Mutating a nanobody against bacterial ribonuclease H

The target is bacterial ribonuclease H: MQKHLSGEDKTTAQAWIDGSSSGNPGLAGAGVIIKKGNEVLGSWQEFLGKTTNNVAEYKSLILAIRKSLELGIKRLVVYTDSELLHRQLTGRYRIRNPRIKELFAKVRELLKDLKDFRIKYIPREQNSEADRLARAARRRR

The starting nanobody, numbered sequentially rather than by an antibody scheme, is: QLQLVESGGGLVQAGGSMRLSCAASRNTLAYSIGWHRQAPGKQRELVAKIILNVTNYADSVKGRFTISRDNTKNTVYLQMNSLKVEDTAVYYCAAEDVLSEKMYWGQGTQVTVSS

The two are predicted to dock like this:
Amino acid sequence: MQKHLSGEDKTTAQAWIDGSSSGNPGLAGAGVIIKKGNEVLGSWQEFLGKTTNNVAEYKSLILAIRKSLELGIKRLVVYTDSELLHRQLTGRYRIRNPRIKELFAKVRELLKDLKDFRIKYIPREQNSEADRLARAARRRR
Amino acid sequence: QLQLVESGGGLVQAGGSMRLSCAASRNTLAYSIGWHRQAPGKQRELVAKIILNVTNYADSVKGRFTISRDNTKNTVYLQMNSLKVEDTAVYYCAAEDVLSEKMYWGQGTQVTVSS
Repeated sequence: MQKHLSGEDKTTAQAWIDGSSSGNPGLAGAGVIIKKGNEVLGSWQEFLGKTTNNVAEYKSLILAIRKSLELGIKRLVVYTDSELLHRQLTGRYRIRNPRIKELFAKVRELLKDLKDFRIKYIPREQNSEADRLARAARRRR
Repeated sequence: QLQLVESGGGLVQAGGSMRLSCAASRNTLAYSIGWHRQAPGKQRELVAKIILNVTNYADSVKGRFTISRDNTKNTVYLQMNSLKVEDTAVYYCAAEDVLSEKMYWGQGTQVTVSS
């Protein structure tokens, strides 16, 4: 019985996130899909009210981390098609906007409960399911 | 408060290798954490840092030094290979709170590279 040299790939959950706004600001929604290996653990969407694209992206990240923690996930990789979100989280852009600083602080608090967290930038065409969920969520039910 | 404790410094011959460790008192995922160094008569300079899964290196150490992290031990490592006399310095573990810009510093560990 042979295992991979690293077990983290098999124990790591993956989340695809998207935040979608019909304007900047506009009616907005968040979409999240969480998988582990080939298993879909769940998908979620949330109406965000009227807000900007960047706020919607951060709220989709917060939703993904919260749902991951509720599922008992300790190791998480997040995929985003937002270059701005990715650069801000990885330290390439300094965060100046007070609203975004507040959301980043919420992310930081949630990260304390994870053993590992990675964020990866992907092309929009590789994020279509999360995008669909986020766009559908722009309407209140 | 976040506390940082370095270990692993000492004396090494040029061309040799050395590994520094930095133990943090808590999870460091939300910090930019890494290593700075200060040689005699010089200003402190960044050597390497890691935030989430992204690393950054000073040009003078690229290809010779590797920063890594074990989050289960709240520990960050600096593997230093192909050491040169000019790498001689006090090496400090440091963490930056990205939002407040507050820096947390370890006590420093001496690395001396002899020819």

Nothing here is measured: the structures and outcomes are all computed predictions.

Trial 1 combines L29G in CDR1 with I51L and L52N in CDR2. L29 grazes target L111, L114 and F117, I51 rests on target T90, and L52 lies against target L89 and F117. The mutations are expected to weaken binding. No reliable pose emerges, but removing nonpolar side chains from a hydrophobic patch is a plausible cause. The starting sequence remains the working design.

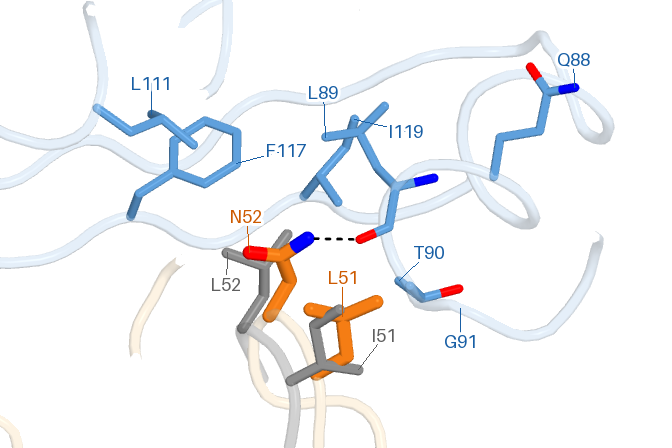
L52N and I51L near target L89, T90 and F117, with old side chains gray, new ones orange and target residues blue. Throughout, dashed lines are the polar contacts of just the one model drawn; the text goes by what most predictions agree on, which may be fewer bonds.

Trial 2 makes Y31R in CDR1, I51L, and L99G in CDR3. Y31 brushes target R108, I51 meets target T90, and L99 nestles among target K101, F104, A105 and R108. If we introduce these mutations, the prediction is looser binding. The nanobody cannot be placed confidently. Glycine would give up the leucine's packing, and arginine might repel target R108.

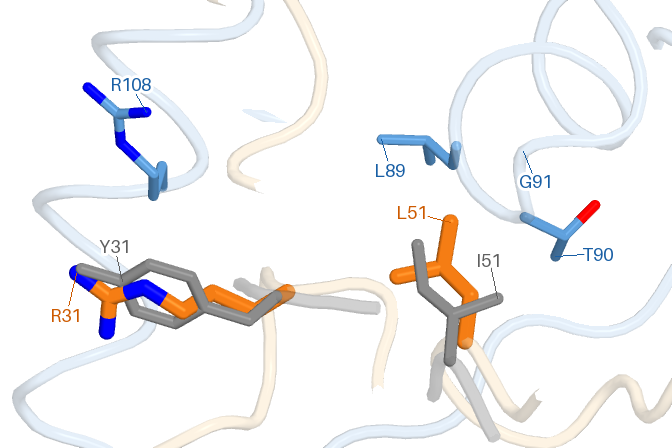
I51L and Y31R with target L89, T90 and R108.

Trial 3 brings R26S in CDR1, V54L in CDR2 and L99Y. R26 has no consistent partner, V54 touches target T90, and L99 sits on the target helix around F104. The likely effect is that binding gets weaker. The pose is uncertain, so crowding by the larger residues at 54 and 99 is only a guess.

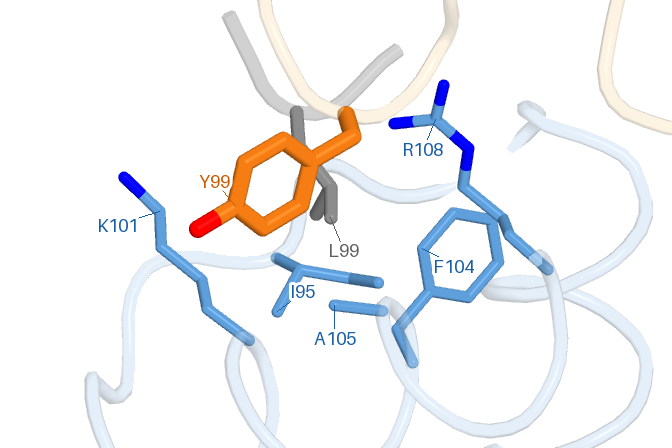
L99Y beside target K101, F104, A105 and R108.

Trial 4 is V98M alone, at a CDR3 position touching target F104. V98M is expected to improve binding, and it joins the working design. Methionine touches the same residue, so no new partner explains the gain. Its longer, flexible chain may simply fit the aromatic ring better than branched valine does.

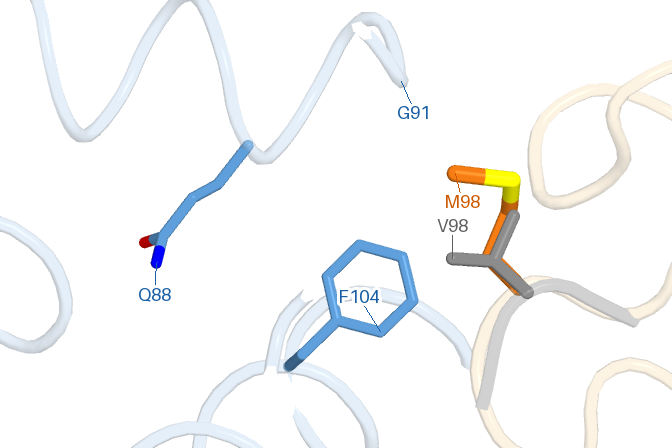
V98M with target Q88, G91 and F104.

Trial 5 pairs Y31T with I51L. In the working design, Y31 hydrogen bonds to target R108 and I51 rests on target T90. With this pair, we should expect looser binding. L51 still meets target T90, but T31 has no stable contact, probably because threonine is too short to reach the arginine. Either mutation could contribute, and neither is kept.

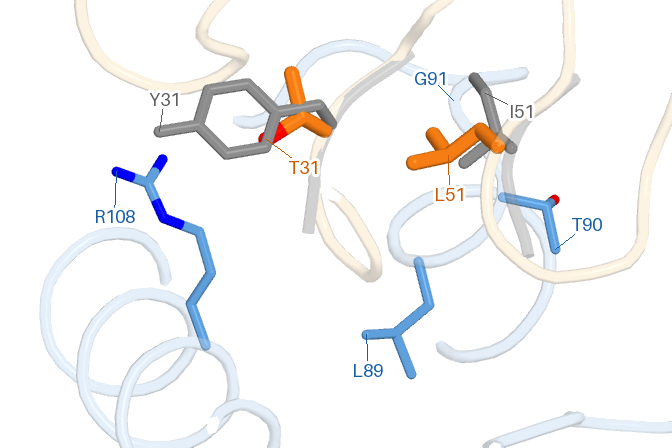
I51L and Y31T near target T90 and R108.

Trial 6 makes L29I and, in CDR2, N56D. L29 currently leans on target D116, while N56 has no regular partner. The likely effect is that binding gets stronger, and both mutations carry forward. I29 settles against target L111, and D56 forms a salt bridge with target R92. Binder Y31 also gains packing against target R108, as does framework T72 against target K115. A better hydrophobic match and a new charge pair could both help, but their shares cannot be separated.

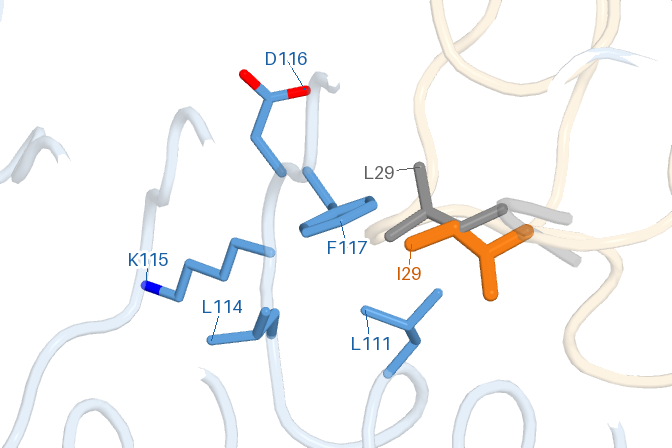
L29I among target L111, L114, D116 and F117.

Trial 7 combines I51L and N53L in CDR2 with D97Y in CDR3. I51 touches target T90, N53 lies against target R118 and hydrogen bonds to the backbone of target I119, and D97 forms a salt bridge with target R108. The set is expected to weaken binding greatly. There is no trustworthy pose, but leucine cannot make asparagine's side-chain hydrogen bond and tyrosine lacks aspartate's charge, so lost polar contacts may be responsible.

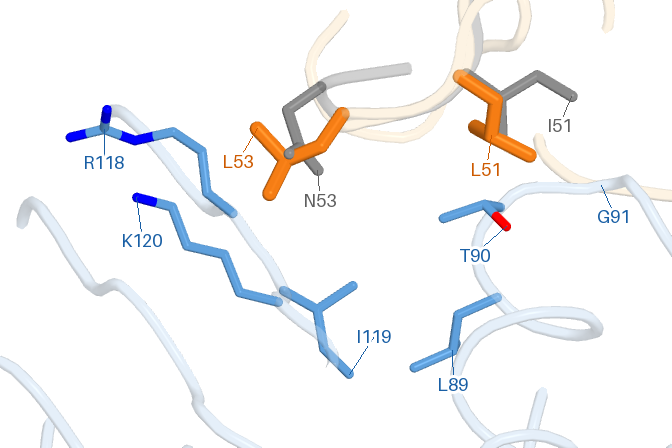
N53L and I51L with target T90, R118 and I119.

Trial 8 makes S32N in CDR1, N53G, and M103L in CDR3. Of the old residues, only N53 engages the target consistently, at R118 and I119. If we introduce these mutations, the prediction is tighter binding, and all three enter the working design. N32 skims target T90, G53 grazes target F117 and R118, and L103 has no lasting contact. Meanwhile, binder L52 gains a backbone-to-backbone hydrogen bond with target I119. Glycine's flexibility may let the loop pair with that strand in a way leucine at 53 would not, though its role is not isolated.

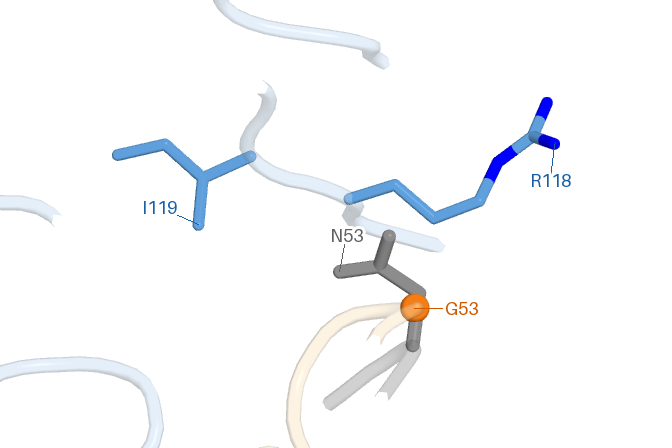
N53G next to target R118 and I119.

Trial 9 tries I29Y, L52K and D97E. I29 touches target L111, L52 covers target L89, F117 and I119 while making its backbone bond, and D97 pairs with target R108. The likely effect is that binding gets much weaker. No dependable pose is found. Lysine would put a charge on a hydrophobic patch, tyrosine may be too bulky, and glutamate's extra length could misplace the salt bridge.

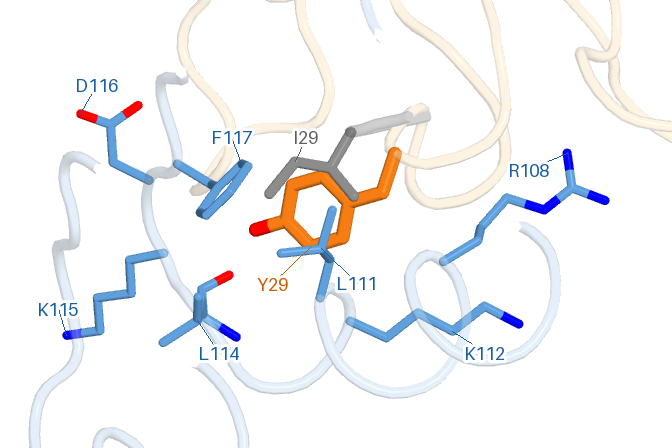
I29Y laid onto the earlier design's pose, near target R108, L111, L114 and F117.

Trial 10 makes I29L, I51L and, in CDR3, E101D. The isoleucines meet target L111 and T90 respectively, and E101 forms a salt bridge with target R96. These mutations are expected to weaken binding sharply. L29 shifts to target L114, L51 touches target L89 as well as T90, and D101 switches to target R94. The contacts hardly explain so large a drop, although branching and reach may matter even when the chemistry is conserved.

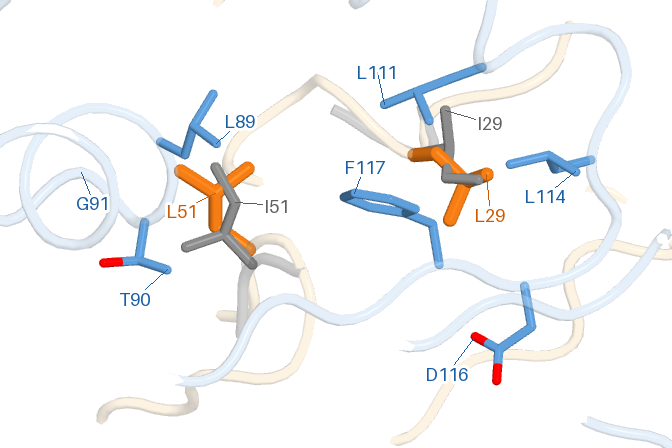
I29L and I51L with target L89, T90, L111 and L114.

Trial 11 combines I51V, L99F and E101R. I51 rests on target T90, L99 spans the target helix from K101 to R108, and E101 pairs with target R96. With these in place, we should expect looser binding. V51 keeps its partner, F99 loses target K101, and R101 finds no stable contact, plausibly repelled by the target's arginines. Binder I29 gains target F117 and framework N71 hydrogen bonds to target D116, while binder T72 leaves target K115.

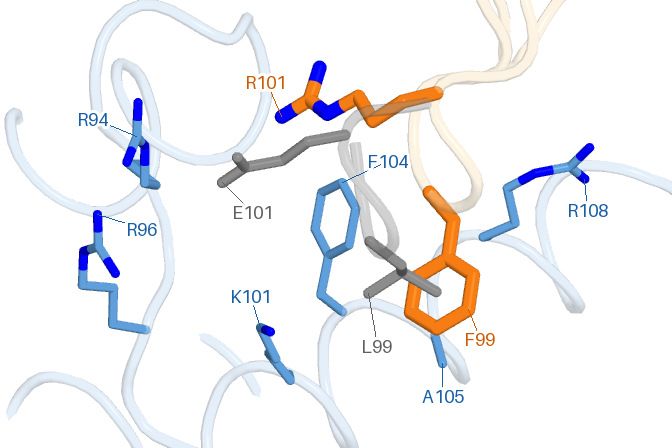
L99F and E101R near target R94, R96, K101 and F104.

Trial 12 brings N27W in CDR1, I51L and L99W. N27 lies against target K112, I51 against target T90, and L99 against the helix around target F104. The likely effect is that binding gets much weaker. W27 only skims target L111, L114 and K115, L51 stays on target T90, and W99 loses target K101. Binder I29 and N71 gain the same contacts as in trial 11. The tryptophans may be too large to seat well.

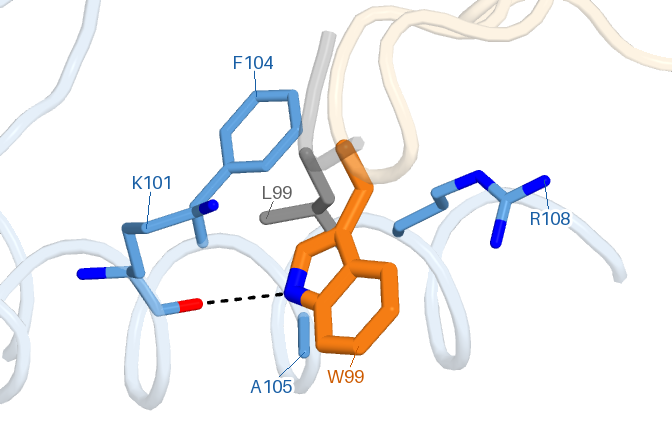
L99W with target K101, F104, A105 and R108.

Trial 13 makes T28I and A30G in CDR1, plus L99S. T28 has no regular partner, A30 touches target R108, and L99 occupies its site on the helix. The combination is expected to weaken binding greatly. I28 remains unengaged, and G30 only brushes target F104, R108 and L111. S99 keeps target F104 and A105 and hydrogen bonds to target R108, but loses target K101. That bond probably cannot repay the lost nonpolar packing.

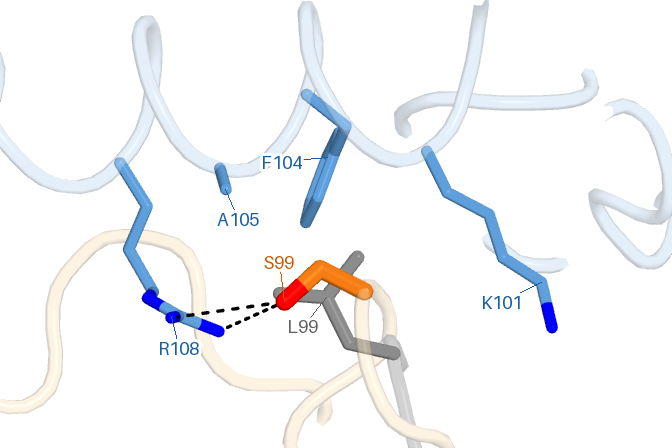
L99S beside target K101, F104, A105 and R108.

Trial 14 pairs V54P with D97G. V54 sits on target T90, and D97 makes the salt bridge to target R108. If we introduce both, the prediction is far looser binding. No convincing pose results. Glycine removes the charge, and either substitution could alter the shape of its loop.

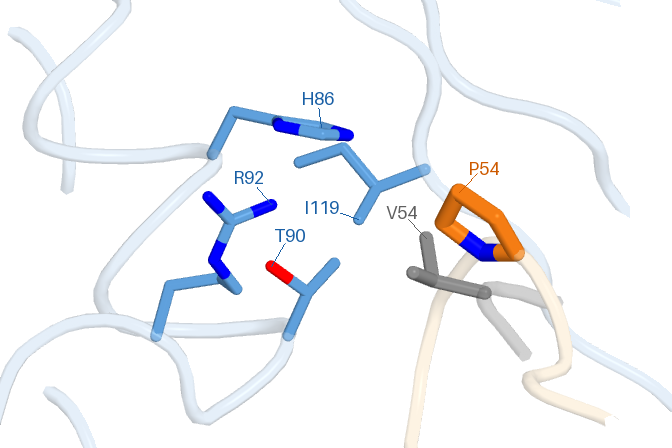
V54P near target H86, T90, R92 and I119.

Trial 15 makes I29L and L99V. I29 touches target L111, and L99 touches target K101, F104, A105 and R108. The likely effect is that binding gets much weaker. L29 retains target L111 this time, while V99 loses target K101 and A105. Valine seems too short for the site, though the change at 29 may also cost something.

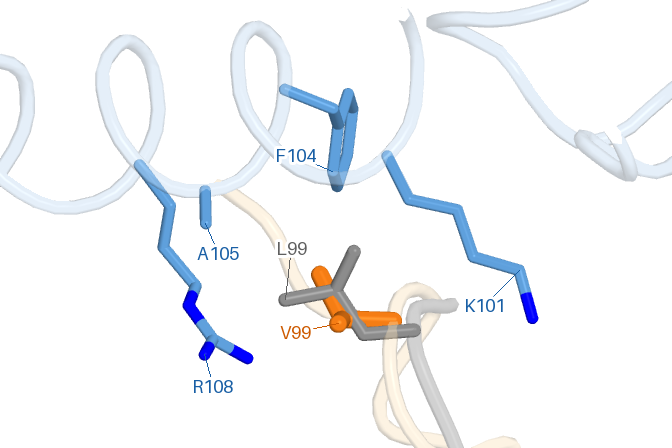
L99V with target K101, F104, A105 and R108.

The best design is the one from trial 8, carrying L29I, S32N, N53G, N56D, V98M and M103L. It is predicted to bind far better than the start, with moderate confidence in the modelled interface.

Its sequence is: QLQLVESGGGLVQAGGSMRLSCAASRNTIAYNIGWHRQAPGKQRELVAKIILGVTDYADSVKGRFTISRDNTKNTVYLQMNSLKVEDTAVYYCAAEDMLSEKLYWGQGTQVTVSS

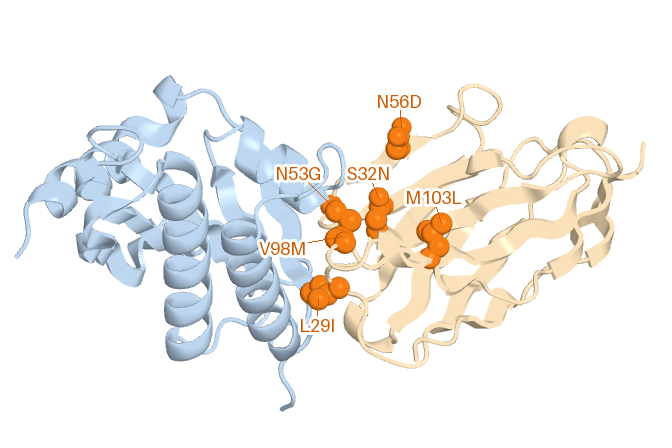
The whole final complex, with the target pale blue, the binder pale orange and side chains that differ from the start as orange spheres.

Against this target, the predictions favor medium-sized nonpolar side chains at the center of the interface. Binder L99 fits among target K101, F104, A105 and R108, with binder M98 on target G91 and F104. Binder L52 covers target L89, F117 and I119 and bonds to the I119 backbone, perhaps helped by its neighboring glycine. Binder I51 and V54 rest on target T90, binder I29 on target L111, and binder A30 and Y31 on target R108.

Around that center, they favor acidic residues facing arginines: binder D56, E96, D97 and E101 pair with target R92, R94, R108 and R96 respectively. They disfavor designs that disturb those pairs, make binder position 52 polar, swap out I51 or V54, or replace L99 with something smaller or aromatic. Those changes always come with other mutations, so treat each warning as a pattern rather than an isolated effect.